# Side-chain changes in a nanobody directed at an enterococcal rhodanese domain

The target is a rhodanese domain-containing protein from Enterococcus.

Target sequence: MRSMNVQDFQAIVGQKEVVILDIRDKGAFEEFHLPNAISMPTTSLPNRLHELDKETTYYVLSHSGRRSDIIAQFLNNEGFNAYHIIGGMKAFRQLAA

Starting nanobody, numbered sequentially rather than by an antibody scheme: QVQLVESGGGLVQAGGSLRLSCAASGSILSILYAGWYRQAPGKQREVVATSWSSTDIGYADSVKGRFTISRDNDKNTVDLQMNNLKPEDTADYYCRALIRRRGRSSGSYWGQGTQVTVSS

Predicted structure:
């Protein structure tokens, strides 16, 4: 299972090795994003795989978590290491508040 | 044993239309992601249309308003309707899909491609 709940994610966010792949649109990212986040909207992601590193673990973050599940599966099938964050930014911000 | 087979390519005059179809066959439970890509001579392969879900559809700026991606989940097909074609749309077109398979995690597959040539 390549998923992580927001409680476990909160415990690791901010560490250097925790790289977040933020698949929300660029406007949402510019308004607010987590530390170590890379903006990679779903519409551009398939063209930008060469920017990603296969040894890095990516934590895929969407608004509500539904899209990130599919994106993480896609990335893992391409040979990357990806987890999706259950509940997305919405659930994370509620927990972190 | 999932296979993707593209069809519908050919020669068309500028301003014309083509409909590409991608048929998925094998032990398929569902199509999770579908995309159409193209590669023009001397250029990198690029995505032109994506469908991450029924409501998460995206297009490259160069084809917005002219190309439409659609799925038929009963037939396991993914089509690309290409209207108002231009010579710069000339390329090999490839279907890609992330497929949920029976008894396994998803797998990612490419078709073999279909050539589109748009003459002036």
């Amino acid at each position: 299972m390549r998923s992580m709940n927001v409680q476990d994610f909160q415990a690791i966010v901010g560490q250097k090795e925790v790289v977040i792949l933020d698949i929300r649109d660029k406007g949402a990212f510019e308004e607010f994003h987590l530390p170590n986040a890379i903006s990679m909207p779903t519409t551009s992601l398939p063209n930008r795989l060469h920017e990603l590193d296969k040894e890095t673990t990516y934590y895929v973050l969407s608004h509500s978590g539904r899209r990130s599940d599919i994106i993480a599966q896609f990335l893992n099938n391409e040979g990357f290491n990806a987890y999706h964050i259950i509940g997305g930014m919405k659930a994370f911000r509620q927990l972190a508040a | 044993q999932v296979q993707l087979v593209e069809s519908g390519g050919g020669l068309v005059q500028a301003g014309g239309s083509l409909r590409l179809s991608c048929a998925a066959s094998g032990s398929i439970l569902s199509i999770l992601y579908a995309g159409w890509y193209r590669q023009a001579p001397g250029k990198q392969r690029e995505v032109v249309a994506t469908s991450w879900s029924s409501t998460d559809i995206g297009y490259a700026d160069s084809v917005k308003g002219r190309f439409t991606i659609s799925r038929d989940n009963d037939k396991n097909t993914v089509d690309l309707q290409m209207n108002n074609l231009k010579p710069e749309d000339t390329a090999d077109y490839y279907c890609r899909a992330l497929i949920r398979r029976r008894g396994r995690s998803s797998g990612s597959y490419w078709g073999q491609g279909t050539q589109v040539t748009v003459s002036s």

All structures and outcomes described here are predictions, and none has been measured.

## Round 1: I28→T

Binder I28, in CDR1, has no stable contact with the target. I28→T likely favors complex formation and enters the baseline. Threonine makes no stable contact either, and framework Y37 loses its contact with target P46, so the interface does not explain the gain.

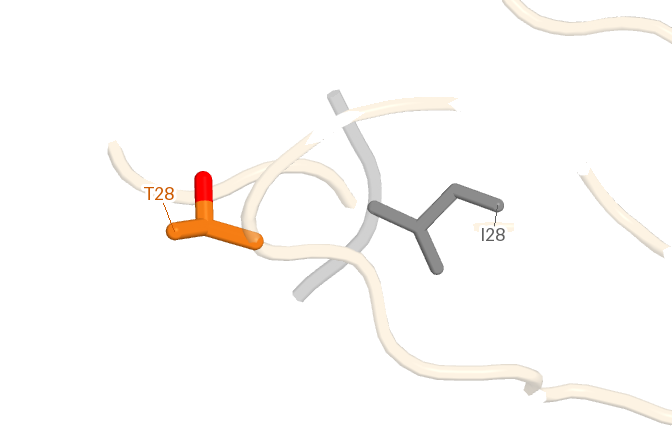
I28→T, with the old binder overlaid on the new pose, the old side chain gray and the new orange; target residues, blue in close-ups, are too distant to appear. In every panel, a dashed line is a polar contact in that particular model; a bond that most other predictions lack is treated as absent in the text.

## Round 2: Y33→Q and S108→R

Binder Y33 rests against target F74, and S108, in CDR3, against target N77. With both changes, the binder is predicted to bind much less tightly, and the baseline stands. No reliable pose emerges. Losing the aromatic contact or crowding position 108 could each be responsible.

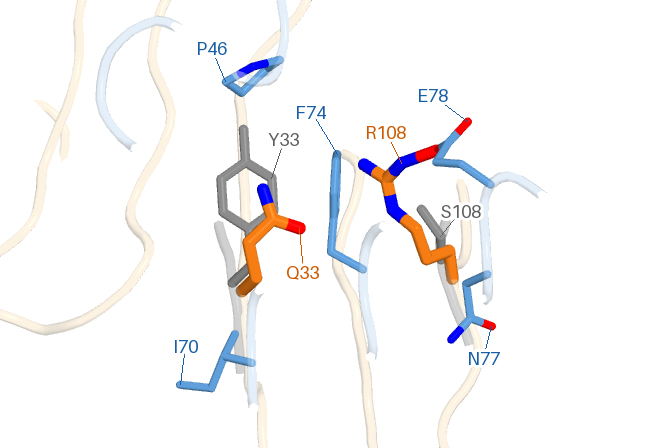
Y33→Q and S108→R, with target P46, I70, F74, N77 and E78.

## Round 3: W52→S

Binder W52, in CDR2, hydrogen-bonds to the backbone of target T42 and lies against T42, L45, P46, I70, I71 and F74. Under W52→S, predicted binding is much worse, and tryptophan stays. The complex cannot be modelled with confidence, probably because serine is too small to cover this largely hydrophobic patch.

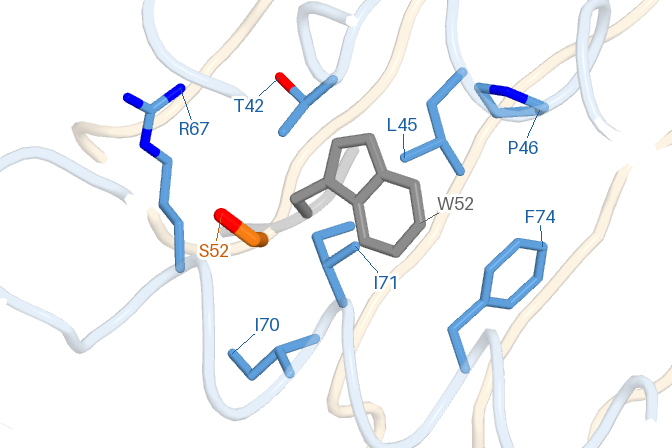
W52→S, with target T42, L45, P46, I70, I71 and F74.

## Round 4: W52→H

Histidine next replaces the tryptophan that spans the target's surface from T42 to F74. W52→H likely disfavors complex formation strongly and is dropped. The pose is again uncertain. Histidine retains a ring and a hydrogen-bond donor, but is presumably too small and polar for these neighbors.

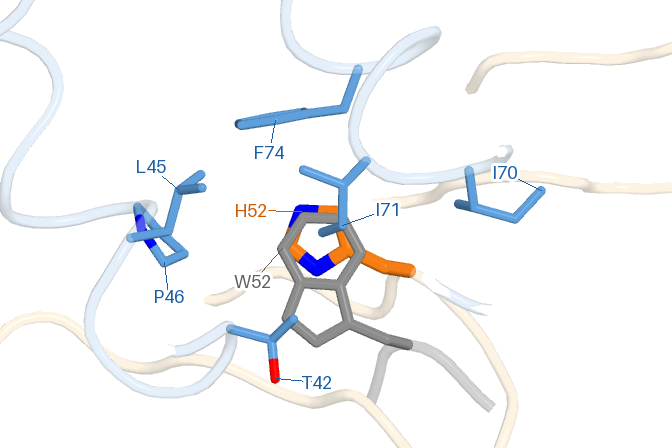
W52→H, with target T42, L45, P46, I70, I71 and F74.

## Round 5: W52→D

Aspartate replaces the same tryptophan, whose partners include target L45, I70 and I71. With W52→D, the binder is expected to bind far less tightly, leaving the baseline unchanged. No dependable pose results. A short carboxylate would offer little nonpolar surface and be costly to bury here.

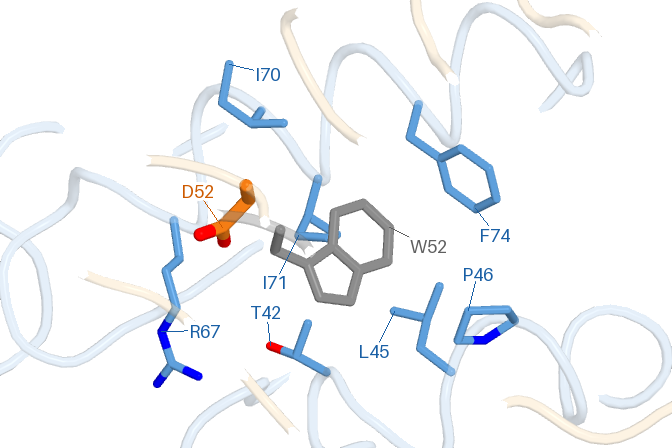
W52→D, with target T42, L45, P46, R67, I70, I71 and F74.

## Round 6: Y59→Q and S108→L

Binder Y59, in CDR2, has no persistent target contact, while S108 meets target N77. Under this pair, predicted binding is much better, and both changes join the baseline. Q59 grazes target T43, and L108 reaches across target F74, N77 and E78, while binder R96 loses its contact with F74. The leucine's broader coverage is a plausible cause, although neither change is tested alone.

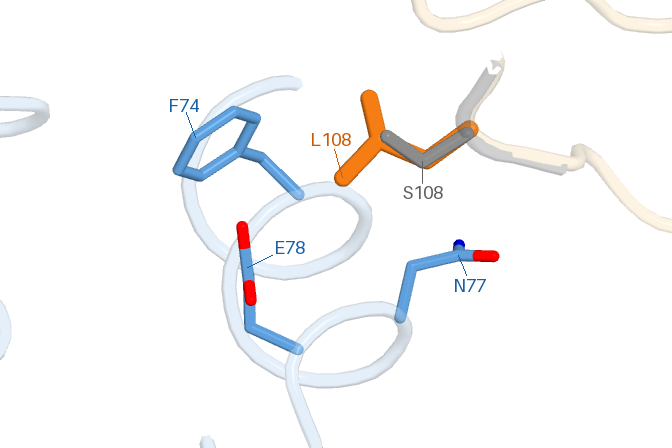
S108→L, with target F74, N77 and E78.

## Round 7: S106→P and L108→T

Binder S106 hydrogen-bonds to target Q73 and N77, and L108 covers target F74, N77 and E78. The pair likely disfavors complex formation and is not retained. Both new residues hydrogen-bond to N77, but the bond to Q73 and the leucine's packing disappear. Binder R96 regains F74, while binder L32 leaves target I70. The new polar contacts seem insufficient compensation, though the cost cannot be assigned to either change.

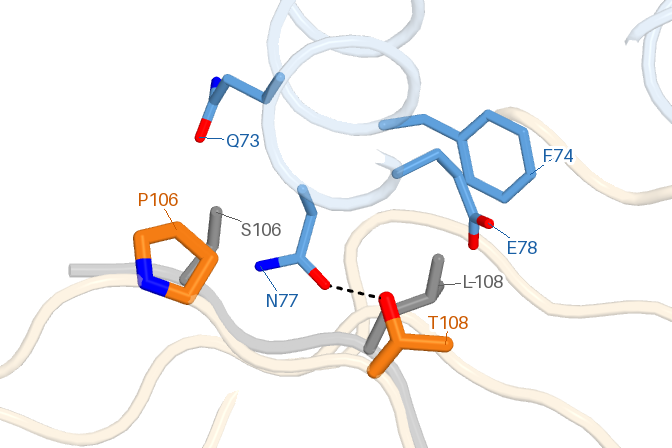
S106→P and L108→T, with target Q73, F74, N77 and E78.

## Round 8: L32→E

Binder L32, in CDR1, sits against target I70. With L32→E, the binder is predicted to bind less tightly, so leucine remains. Glutamate only brushes I70, and binder L98 loses contact with target F74. A charged group is probably a poor partner for isoleucine.

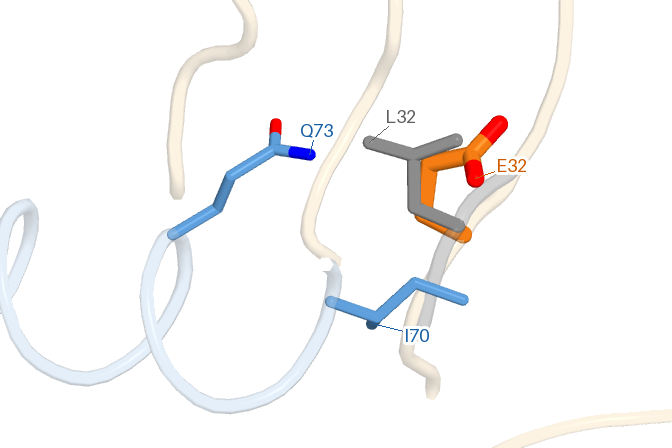
L32→E, with target I70 and Q73.

## Round 9: W52→H

Histidine is revisited in the baseline that now carries Q59 and L108, where W52 has the same target partners as before. Under W52→H, predicted binding is again much worse, and the change is discarded. No trustworthy pose is found, suggesting that gains elsewhere cannot replace the large hydrophobic ring.

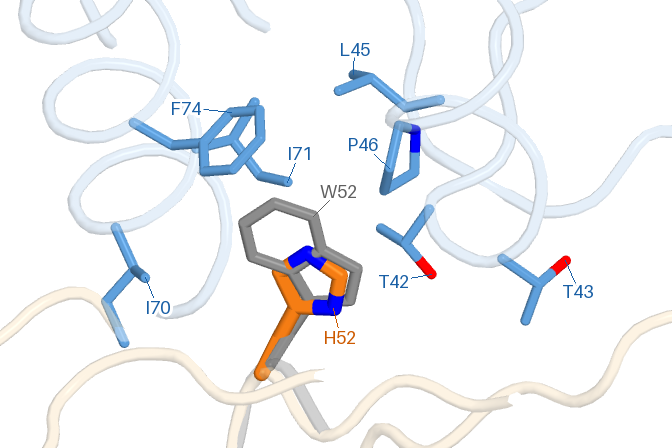
W52→H, overlaid on the earlier design's pose, with target T42, L45, P46, I70, I71 and F74.

## Round 10: S106→L

Binder S106 supplies hydrogen bonds to target Q73 and N77. S106→L likely disfavors complex formation strongly, and serine is kept. Leucine touches Q73 but forms neither bond. Binder L32 also loses target I70, and binder D56 its hydrogen bond to target T42. These target amides seem to suit a small polar partner better than added bulk.

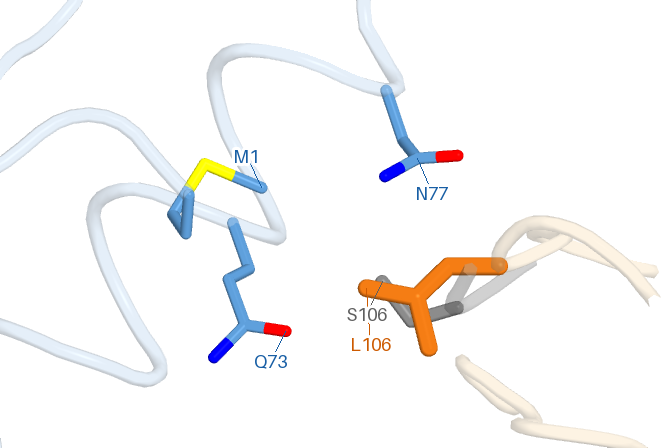
S106→L, with target M1, Q73 and N77.

## Round 11: Y33→I and L98→Q

Binder Y33 contacts target F74, and L98, in CDR3, lies along target Q73, F74 and N77. With both replaced, the binder is computed to bind far less tightly, and the baseline holds. The model settles on no clear pose. Both changes may erode the nonpolar cover over F74, but their effects cannot be separated.

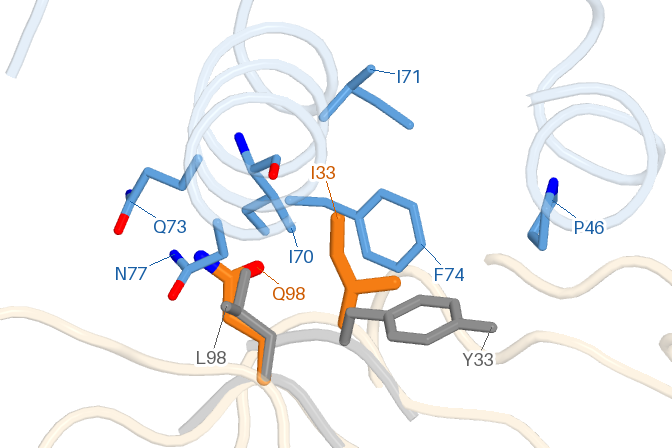
Y33→I and L98→Q, overlaid on the earlier design's pose, with target P46, I70, Q73, F74 and N77.

## Round 12: W52→F

Phenylalanine replaces binder W52, which both covers the hydrophobic patch and bonds to the target's T42 backbone. Under W52→F, predicted binding is essentially unaffected, and the baseline keeps tryptophan. F52 still contacts target T42, P46, I70, I71 and F74, but loses L45 and the hydrogen bond. Binder L32 loses target I70, and framework V47 loses target P46 and its backbone bond to N47. Set beside serine, histidine and aspartate, this suggests that a large hydrophobic ring matters more than the hydrogen bond.

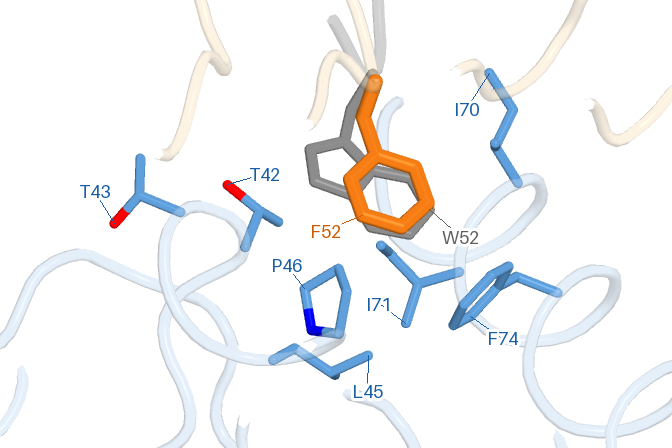
W52→F, with target T42, L45, P46, I70, I71 and F74.

## Round 13: R100→G and L108→Q

Binder R100, in CDR3, skims target Q73, while L108 lies over target F74, N77 and E78. Together the changes likely disfavor complex formation strongly, and neither is adopted. G100 has no lasting contact, and binder L32 loses target I70. Q108 touches F74 and N77 and hydrogen-bonds to E78 and the F74 backbone. The cost may come from burying a polar group, from glycine loosening the loop, or from both.

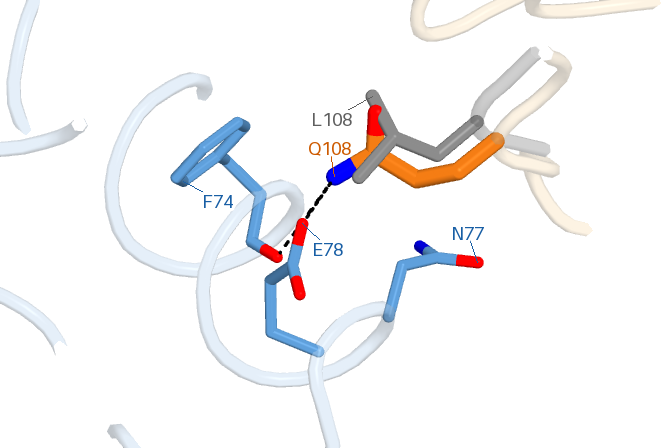
L108→Q, with target F74, N77 and E78.

## Round 14: T50→R

Binder T50, in CDR2, lightly contacts target T42, T43 and P46. With T50→R, the binder is expected to bind less tightly, so threonine stays. Arginine bonds to the T42 backbone and presses against T43 and P46, but binder V47 loses P46 and its backbone bond to target N47. The long side chain may gain its contacts by displacing the framework.

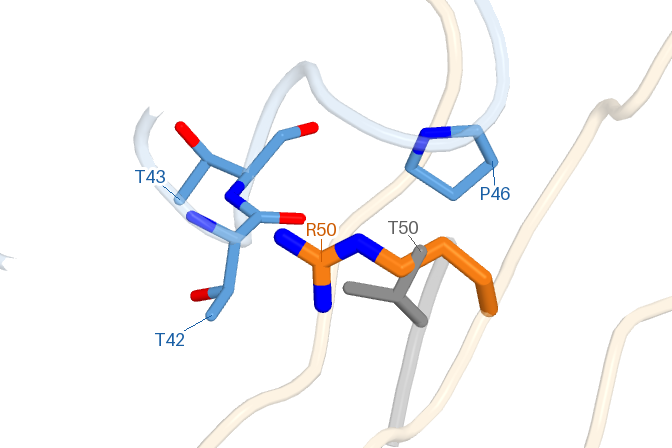
T50→R, with target T42, T43 and P46.

## Round 15: L108→Y

Binder L108 fits against target F74, N77 and E78. Under L108→Y, predicted binding is much worse, and leucine is retained. The variant cannot be placed reliably on the target. The rigid, larger ring may not fit the space that leucine occupies.

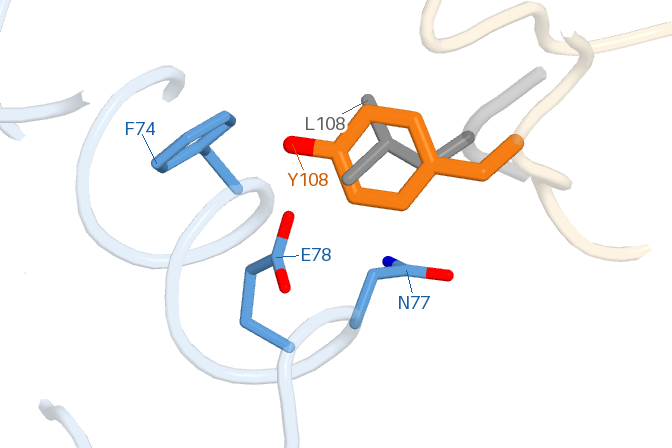
L108→Y, with target F74, N77 and E78.

## Round 16: Y33→W

Binder Y33 leans on target F74. Y33→W likely disfavors complex formation strongly and is set aside. Tryptophan keeps F74 and adds target P46, but binder L32, W52 and D56 lose their packing against target I70, L45 and R67, respectively. The larger ring plausibly pushes its neighbors out of place.

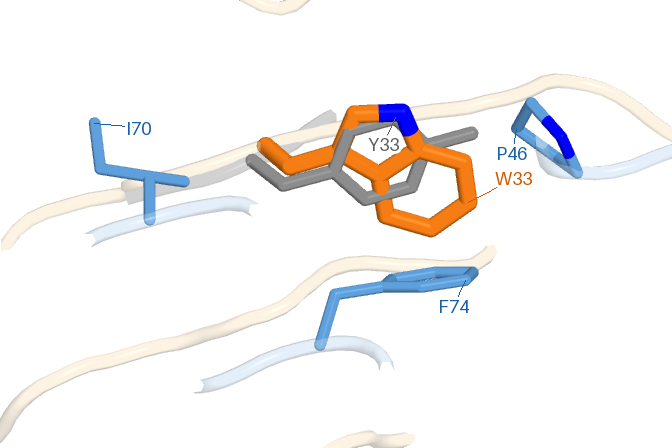
Y33→W, with target P46, I70 and F74.

## Round 17: D56→H and L98→Y

Binder D56, in CDR2, hydrogen-bonds to target T42 and forms a salt bridge with target R67, while L98 contacts target Q73, F74 and N77. With both changes, the binder is predicted to bind much less tightly, and the baseline is unchanged. No credible pose is obtained. Either the lost negative charge or crowding at position 98 could account for this.

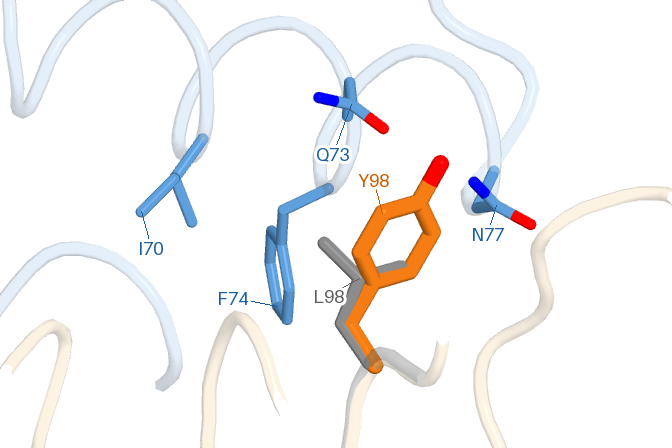
L98→Y, overlaid on the earlier design's pose, with target I70, Q73, F74 and N77.

## Round 18: G107→R

Binder G107, in CDR3, makes only glancing contact with target N77. Under G107→R, predicted binding is better, and arginine enters the baseline. Its own contact with N77 remains slight, but binder S106 and L108 gain backbone hydrogen bonds to that residue, and binder D56 gains packing against target T42. Replacing the flexible glycine may steady the loop in a conformation suited to N77.

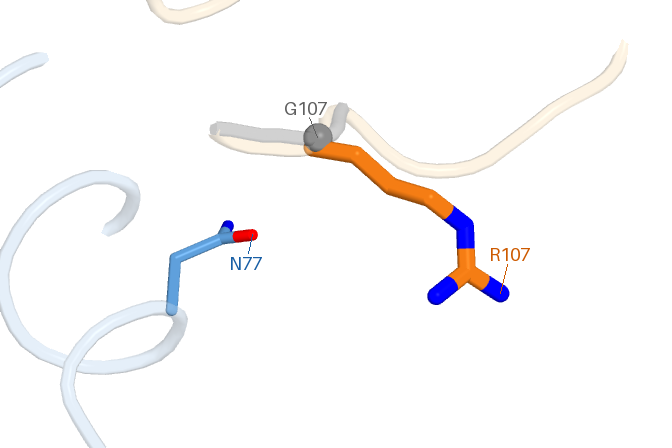
G107→R, with target N77.

## The resulting design

The best design carries I28→T, Y59→Q, G107→R and S108→L. It has a confidently modelled interface and is predicted to bind much better than the starting nanobody.

Final sequence: QVQLVESGGGLVQAGGSLRLSCAASGSTLSILYAGWYRQAPGKQREVVATSWSSTDIGQADSVKGRFTISRDNDKNTVDLQMNNLKPEDTADYYCRALIRRRGRSSRLYWGQGTQVTVSS

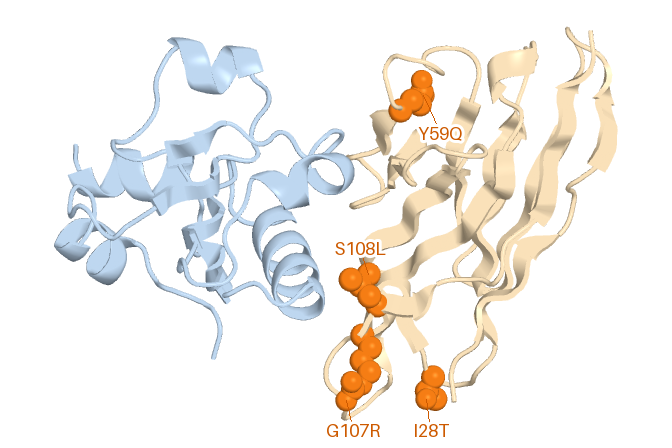
The final complex, with the target pale blue, the binder pale orange and side chains that differ from the start as orange spheres.

## What the target wants from a binder

The predictions favor well-fitted hydrophobic cover over target L45, P46, I70, I71 and F74. Binder position 52 needs a large hydrophobic ring, with tryptophan and phenylalanine faring similarly. Around it, the preferred residues are leucine at 32 against I70, and tyrosine at 33 and leucines at 98 and 108 against F74. Position 98 is only ever changed alongside another, so its preference is less certain.

At the polar margin, the predictions favor serine at binder 106 for target Q73 and N77, and arginine over glycine at 107, apparently for the loop's backbone bonds to N77. The best design also retains salt bridges from binder D56 to target R67 and from binder R96 to target E78, and contacts from framework V47 to target P46 and N47, though none of these binder residues is varied alone.

The changes to avoid are small or polar residues at binder 52, glutamate at 32, and added bulk such as tryptophan at 33, arginine at 50, leucine at 106 or tyrosine at 108. In these predictions, a new hydrogen bond is no assurance of improvement when existing packing is lost along the way.